Side-chain swaps in a minibinder against ribosomal protein bL17

The binder covers a surface of large ribosomal subunit protein bL17 made of a loop near the N-terminus and several helical stretches, where positively charged side chains lie among hydrophobic ones.

Target sequence: MRHRVGGWKLGRNTEHRRALLRNLVTSLIVEERIETTVPKAKAMRPHVEKMITLGKQGNVAARRQAAAYLMTSEAVDKLFNTISPRFGDREGGYLRIVRTGFRPGDGGEKAFIELLGSEKIIDEKREKRAAARAKRAEDNRKALEAQQAQAEAETTGETKA

Starting minibinder, 79 residues: SEEEELKELVEKALKIFKEELSEEEYNHIVNAIKDMDYEDKLRALFFVMMMDPDGLPEEYAGLSQEELYEKFKEFLREQ

In silico complex, binder last:
Amino acid sequence: MRHRVGGWKLGRNTEHRRALLRNLVTSLIVEERIETTVPKAKAMRPHVEKMITLGKQGNVAARRQAAAYLMTSEAVDKLFNTISPRFGDREGGYLRIVRTGFRPGDGGEKAFIELLGSEKIIDEKREKRAAARAKRAEDNRKALEAQQAQAEAETTGETKA
Amino acid sequence: SEEEELKELVEKALKIFKEELSEEEYNHIVNAIKDMDYEDKLRALFFVMMMDPDGLPEEYAGLSQEELYEKFKEFLREQ
């Protein structure tokens, strides 16, 4: 019997779990929000957080490490170009899990898991678009009122300029 | 030389990965690292090992990533 230093090994009988987690993490990076079960969402959380932390390093070495794990170049590009810059000031807490009910058949509890900041960006864009629409509506209303005032002036015989 | 040692460590890590990963996972990793130098290859393989669902040995709790990387290299030298 030999003594061994360190217990590094890939787990036995984890092949399906490993592949599932890798695919879920890849999908979340691309889509930023996915629906899954609560146990799967909890299992993937630490892996997603490690990926975002890696993306925040931003160097070639970090990108290469991510490429060995993430299943698509699209996911790698999005992690480094879009997602991780969003979290530059934050350390940890990059995602949330929101429970959405139970499946009818087996009663498994569903959840969506999403990256934080996508909601803030969406809300900010929504607010900006709403403000822009309100301003255009106000400008259009003022223009219509001015047009109506001009038309009324013309029917009363006022000088045209 | 240091590069020759890194090459040997990469080969040992890939042997472990080939034995323990699905063919699809192994082929993805090999393709992703094929054009890297040996230091980058070894760091990429280390990162994949850190993403194991069962986690790292408890004796390594609290170590920095660089300390863990050195422990990973020590492990490979013993293989």
């Amino acid at each position: 019997m030999r003594h061994r230093v360190g217990g590094w090994k890939l787990g036995r009988n984890t092949e399906h779990r490993r592949a599932l987690l890798r695919n879920l993490v890849t999908s979340l990076i691309v889509e930023e929000r996915i629906e899954t079960t609560v146990p799967k969402a909890k299992a993937m959380r630490p892996h997603v957080e490690k990926m975002i932390t890696l993306g925040k390093q931003g160097n070639v070495a970090a990108r290469r490490q991510a490429a060995a794990y993430l299943m698509t170049s699209e996911a790698v590009d999005k992690l480094f170009n879009t997602i991780s810059p969003r979290f530059g000031d934050r350390e940890g807490g990059y995602l949330r899990i929101v429970r959405t009910g139970f499946r009818p058949g087996d009663g498994g509890e569903k959840a969506f898991i999403e990256l934080l900041g996508s909601e803030k960006i969406i809300d900010e864009k929504r607010e900006k678009r709403a403000a822009a629409r309100a301003k255009r509506a106000e400008d259009n209303r003022k223009a219509l009122e001015a047009q109506q005032a001009q038309a009324e002036a013309e029917t009363t015989g006022e000088t045209k300029a | 030389s240091e590069e020759e040692e890194l090459k040997e460590l990469v080969e040992k890590a890939l042997k472990i990965f080939k034995e323990e990963l699905s063919e699809e996972e192994y082929n993805h990793i090999v393709n992703a690292i094929k054009d890297m130098d040996y230091e980058d290859k070894l760091r990429a393989l280390f990162f994949v090992m850190m993403m194991d669902p069962d986690g790292l040995p408890e004796e390594y709790a609290g170590l920095s990533q660089e300390e863990l990387y050195e422990k990973f290299k020590e492990f490979l030298r013993e293989q």

All structures and outcomes here come from computation, so each verdict reflects a predicted interface and no measured affinity. Every swap is made in the binder, and each mutant is compared with the template, the best design so far, which at first is the starting sequence.

1. What does Phe47Tyr do in helix 3, where the phenylalanine rests against the target's Met51, Leu54 and Gln65? It is predicted to impair binding severely. The mutant cannot be placed reliably on the target. Tyrosine adds only a hydroxyl, so this largely nonpolar site probably lacks either room or a hydrogen-bond partner for it.

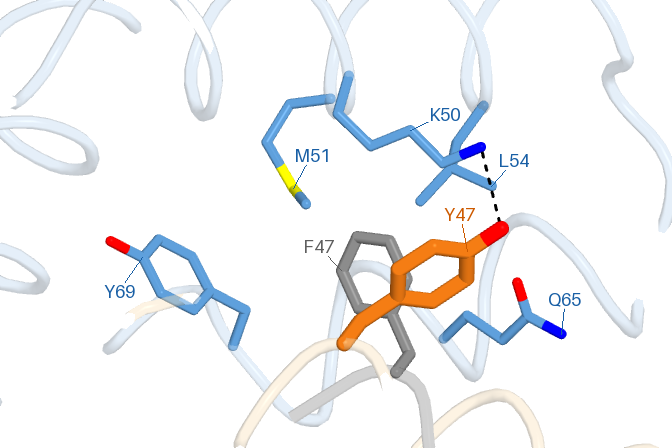
Phe47Tyr beside target Lys50, Met51, Leu54, Gln65 and Tyr69, with the old side chain gray, the new one orange and target residues blue. Here and below, any dashes link polar atoms that lie close in one sampled model; a bond that most other predictions lack is treated as absent in the text.

2. How does Phe46Arg + Met49Val fare, when both helix 3 residues touch target Trp8 and the methionine also reaches target Lys9 and Leu10? Predicted affinity decreases sharply. No dependable binding mode emerges. Arginine brings positive charge to an already basic loop, and valine is shorter and less suited to a helix, so either swap could be responsible.

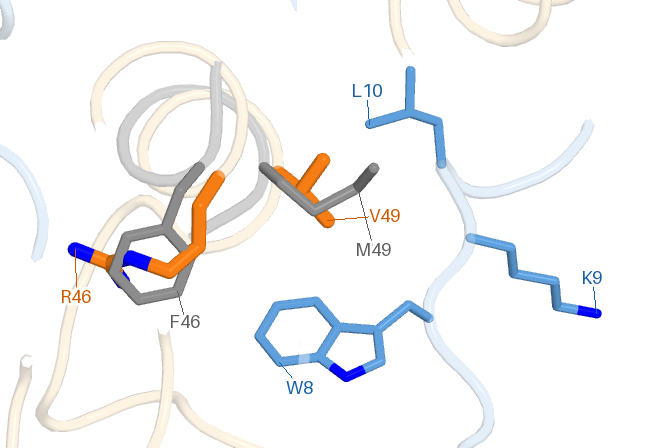
Phe46Arg + Met49Val laid onto the template's pose, with target Trp8, Lys9 and Leu10.

3. In helix 3, binder Asp40 forms a salt bridge with target Arg64, while binder Met51 sits among the target's His47, Lys50, Met51 and Tyr69. What follows from Asp40Glu + Met51Asn? The pair is predicted to be highly damaging. The modelled arrangement becomes uncertain. Glutamate keeps the charge, which makes the short, polar asparagine the likelier cause, though the two are not separated.

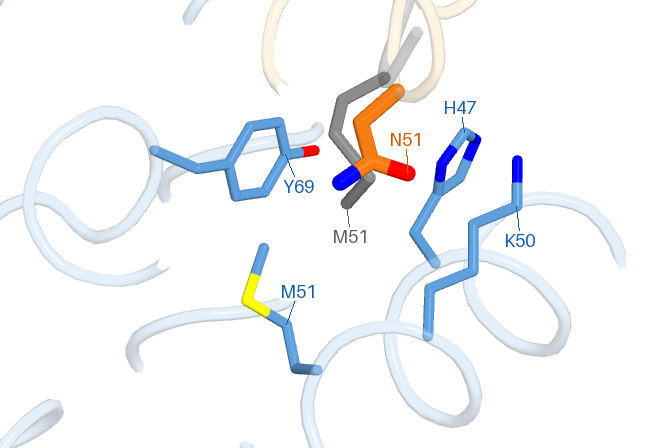
Met51Asn among target His47, Lys50, Met51 and Tyr69.

4. What about Asp52Glu + Phe72Pro, replacing a loop aspartate that grazes target Lys9, Leu10, Gly11, Arg18 and His47, and a helix 4 ring that meets target Trp8? This mutant is predicted to destabilize the complex greatly. Its contacts cannot be assigned with confidence. Proline may disrupt helix 4, and the longer glutamate may fit the loop poorly.

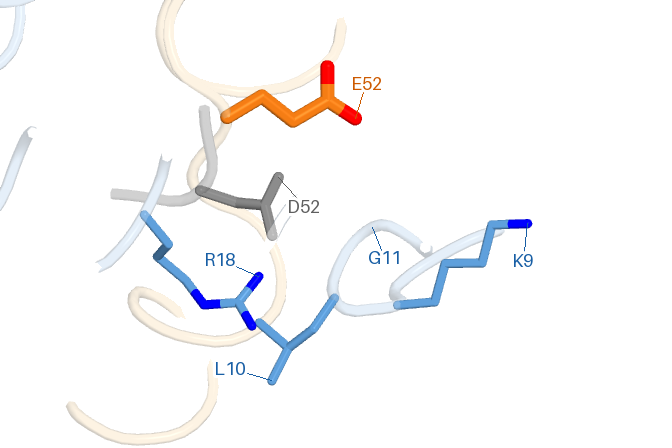
Asp52Glu superimposed on the template's pose, near target Lys9, Leu10, Gly11 and Arg18.

5. What if Phe47Ser puts a small residue where the ring meets target Met51, Leu54 and Gln65? The swap is computed to be very unfavorable. No trustworthy placement is found. Serine gives up most of the nonpolar surface, and together with the tyrosine result this suggests a site that needs hydrophobic bulk without a polar tip.

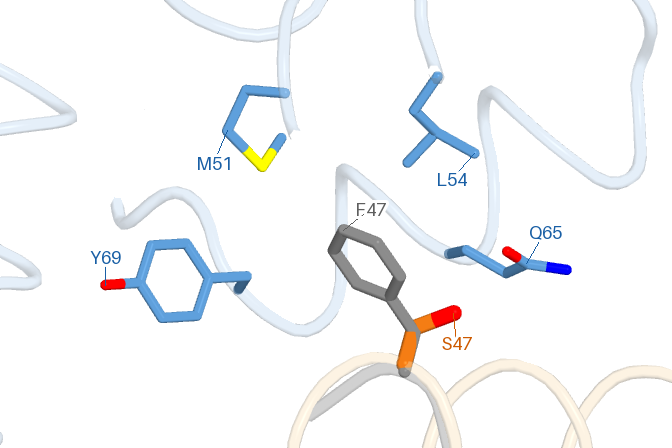
Phe47Ser laid onto the template's pose, with target Met51, Leu54, Gln65 and Tyr69.

6. Binder His28 in helix 2 hydrogen-bonds to the backbone of target Ala67 and Leu70 and touches target Met71. What happens in His28Leu + Phe47Tyr, which also alters the ring beside target Leu54? Predicted affinity decreases steeply. The binder's position is again unresolved. Phe47Tyr was enough for such a loss alone, so little can be inferred about the leucine.

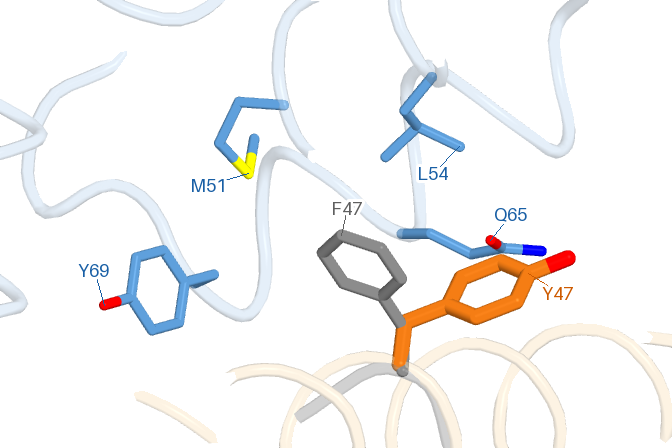
Phe47Tyr from the double mutant, set on the template's pose beside target Met51, Leu54, Gln65 and Tyr69.

7. What comes of Ala32Gln + Met36Tyr, where the helix 2 alanine only brushes target Ala67 and Ala68 and the loop methionine lies against target Arg64? The pair is predicted to improve binding greatly, and this mutant becomes the template. Binder Gln32 now rests on both alanines, while Tyr36 keeps the contact with target Arg64 and hydrogen-bonds to its backbone. Elsewhere, binder Tyr60 gains a hydrogen bond to the backbone of target Gly6. Fuller packing and added polar anchors probably both help, but neither swap can be credited alone.

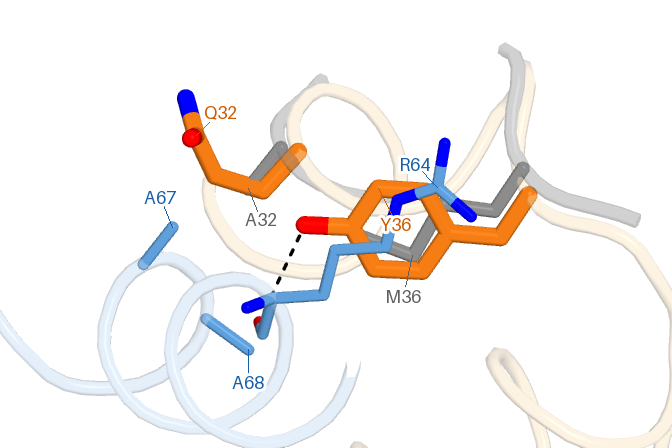
Ala32Gln + Met36Tyr with target Arg64, Ala67 and Ala68.

8. Binder Ile33 in helix 2 has only a glancing contact with target Ala68, and the loop residue Pro53 leans on target Arg18 and Leu21. How does Ile33Met + Pro53Gln turn out? It is predicted to be severely damaging. No convincing complex is obtained. Losing proline may loosen the loop and its nonpolar contact, or methionine may disturb the binder's own packing.

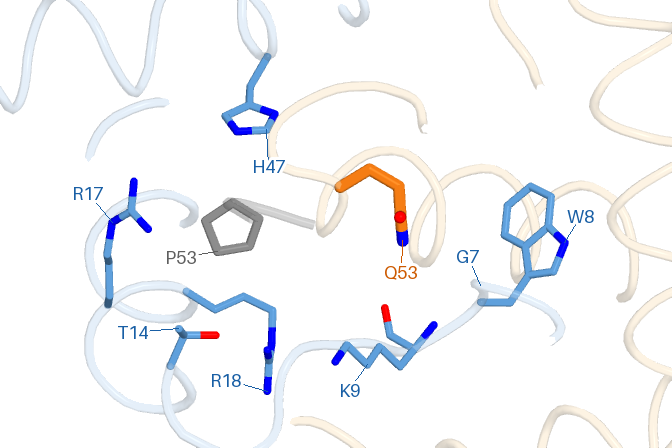
Pro53Gln overlaid on the template's pose, with target residues including Trp8, Arg17, Arg18 and His47.

9. What is the effect of Arg43Leu in helix 3, where the arginine lies against target Gln65? It is predicted to destabilize the complex strongly. The mutant has no reliable docked position. That one contact does not readily explain so large a loss, though a branched, wholly nonpolar side chain may sit poorly beside the glutamine.

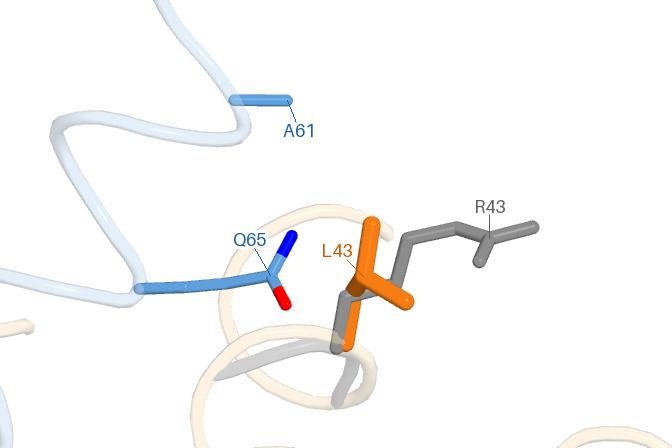
Arg43Leu laid onto the template's pose, near target Ala61 and Gln65.

10. What does His28Leu do by itself, at the histidine that touches target Met71 and bonds to the backbone of target Ala67 and Leu70? It is predicted to impair binding. Binder Leu28 makes no lasting target contact, although binder Glu19 gains a backbone hydrogen bond with target Arg12. Leucine's side chain cannot form hydrogen bonds, which likely explains the cost.

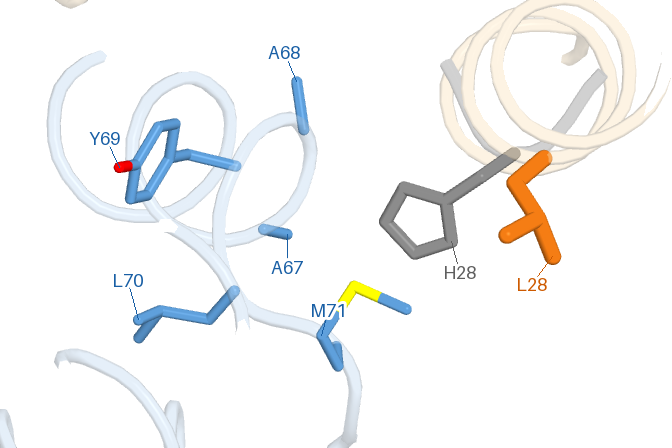
His28Leu beside the target stretch from Ala67 to Met71.

11. How does Tyr60Asp play out, in a loop where the tyrosine contacts target Trp8 and bonds to the backbone of target Gly6? It is computed to be unfavorable. The aspartate keeps no consistent contact with the target, probably because it is too short to reach and has no ring to lay against the tryptophan.

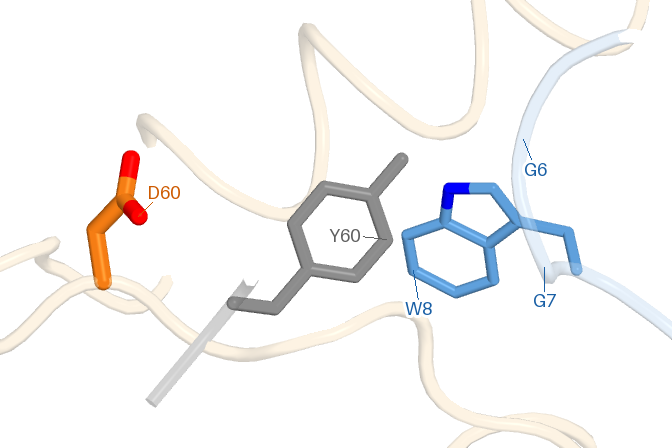
Tyr60Asp with target Gly6, Gly7 and Trp8.

12. What happens when Met51Leu changes the helix 3 side chain lodged among target His47, Lys50, Met51 and Tyr69? Predicted affinity decreases by a wide margin. Leucine still touches target His47, Lys50 and Tyr69 and shows a backbone hydrogen bond with that histidine, but it loses target Met51. The site seems to need methionine's length and flexibility as well as its hydrophobicity, which would also fit the earlier asparagine mutant.

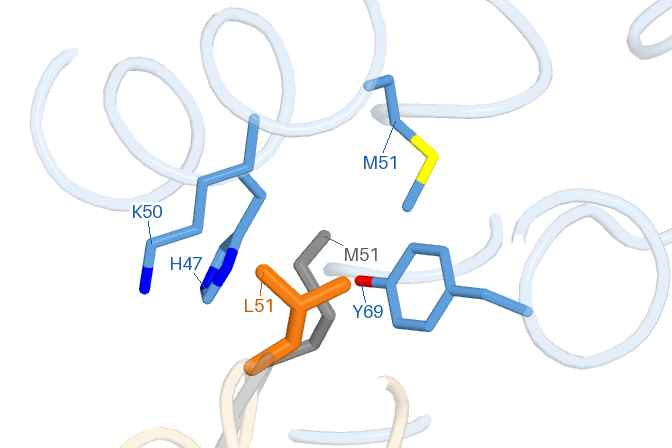
Met51Leu among target His47, Lys50, Met51 and Tyr69.

13. Binder Glu25 in helix 2 forms salt bridges with target Arg18 and Arg22. What does Glu25Phe bring? It is predicted to be advantageous and is carried forward in the new template. The ring lies against both arginines and reaches target Tyr69. Binder Glu24 takes over a salt bridge to target Arg22, binder His28 adds contact with target Ala68, and binder Tyr60 loses its bond to target Gly6. Arginine offers a flat face and an aliphatic stem to an aromatic ring, so the gain plausibly comes from new packing while a neighbor supplies the charge.

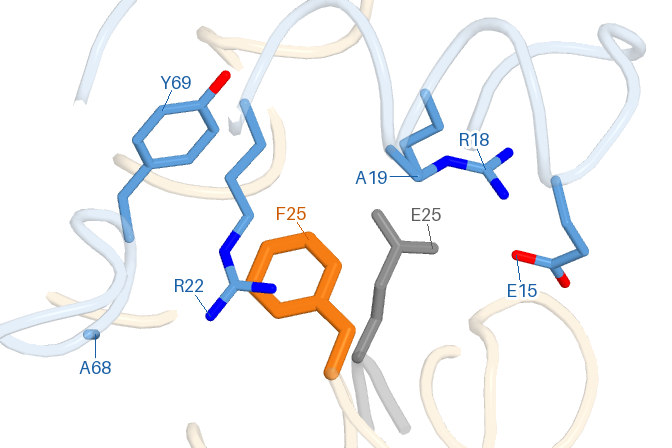
Glu25Phe with target Glu15, Arg18, Ala19, Arg22, Ala68 and Tyr69.

14. What does Arg43His do at the helix 3 position touching target Gln65? It is predicted to be tolerated, with about the same binding, and the template stays. Histidine preserves the contact. Set beside the leucine result, this suggests that polarity or a planar group matters more here than a full positive charge.

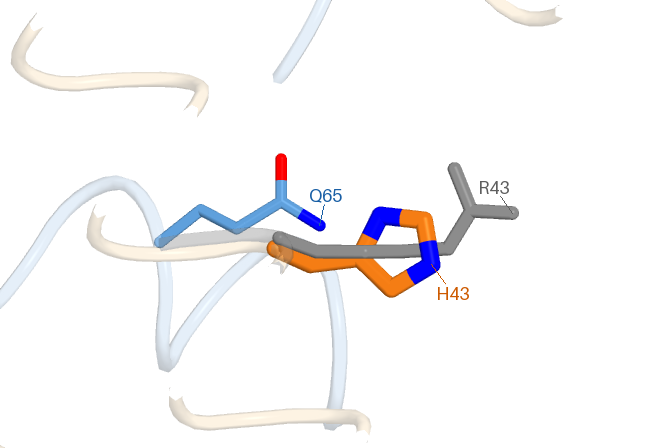
Arg43His next to target Gln65.

15. And Phe72Asp, at the helix 4 ring that meets target Trp8? The swap is computed to be roughly neutral and is not kept. Aspartate still touches the tryptophan and adds a hydrogen bond to it. Binder Ile16 gains target Trp8 and Leu10, and binder Phe17 shifts from that leucine to the tryptophan, while binder Leu21 and Phe25 lose target Leu10 and Arg18, respectively. These changes may cancel. The ring appears dispensable, so the earlier loss with Asp52Glu + Phe72Pro more likely reflects the proline or the glutamate.

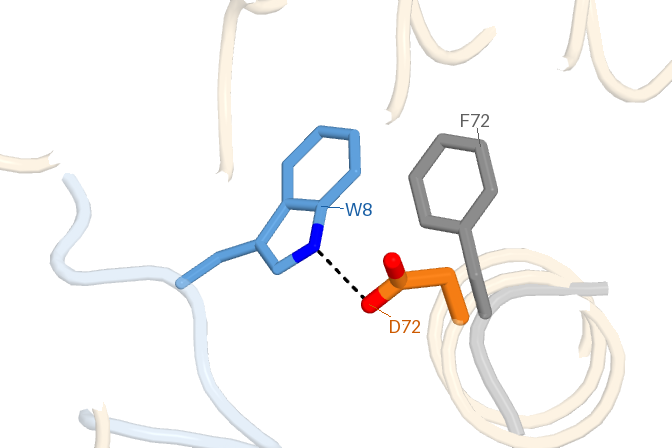
Phe72Asp next to target Trp8.

16. Binder Glu20 in helix 1 touches target Leu10 and shares a backbone hydrogen bond with target Arg18, while the binder's loop residue Leu56 meets target Trp8. Where does Glu20Tyr + Leu56Ile lead? Predicted affinity is essentially unchanged, and the template is retained. Tyrosine keeps both interactions and adds target Gly11. Isoleucine leaves the tryptophan and only skims target Lys50, while binder Glu59 picks up target Gly6. The swaps may offset each other, or each may matter little.

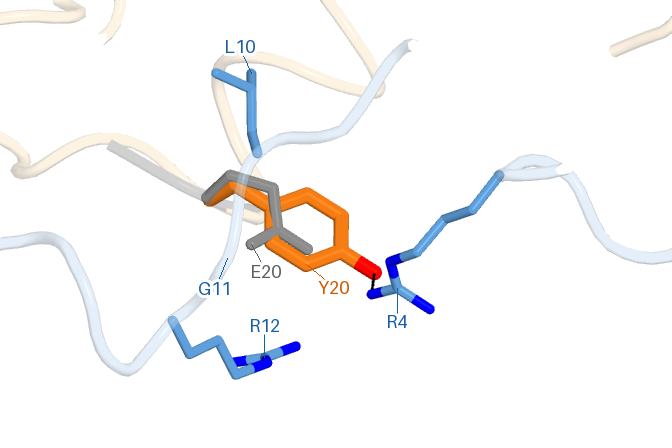
Glu20Tyr with target Arg4, Leu10, Gly11 and Arg12.

The best design of the series carries Glu25Phe + Ala32Gln + Met36Tyr. Its interface is modelled with confidence, and it is predicted to bind far better than the start.

Final sequence: SEEEELKELVEKALKIFKEELSEEFYNHIVNQIKDYDYEDKLRALFFVMMMDPDGLPEEYAGLSQEELYEKFKEFLREQ

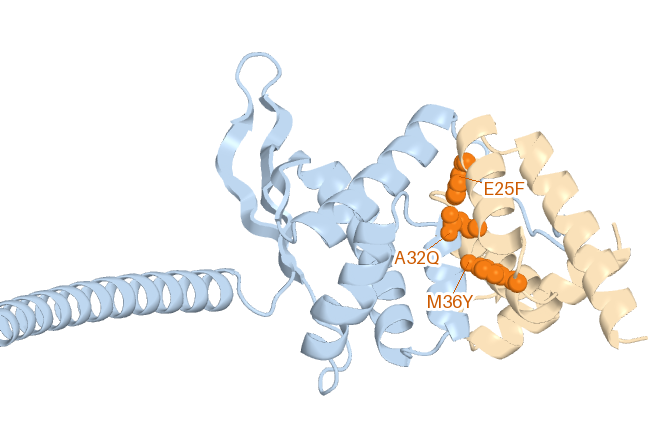
The whole final complex, with the target pale blue, the binder pale orange and the side chains that differ from the start as orange spheres.

What, then, does this target want from a binder? The predictions favor a closely fitted hydrophobic center on helix 3, with binder Phe47 and Met51 against the patch around target Met51 and Tyr69. Beside it they favor side chains that hydrogen-bond to the target's backbone, namely binder His28 and Tyr36, the latter tested only together with Gln32. At binder position 25 they prefer phenylalanine to glutamate against target Arg18 and Arg22, with an acidic neighbor available, and at 43 they accept arginine or histidine. Around target Trp8 they favor keeping binder Tyr60 and the Phe46 and Met49 pair, while positions 20, 56 and 72 appear to allow some change.

The predictions argue against tyrosine or serine at binder position 47, leucine at 28, 43 or 51, and aspartate at 60. With less certainty, since these came in pairs, they also discourage asparagine at 51, proline at 72 and the loss of binder Pro53.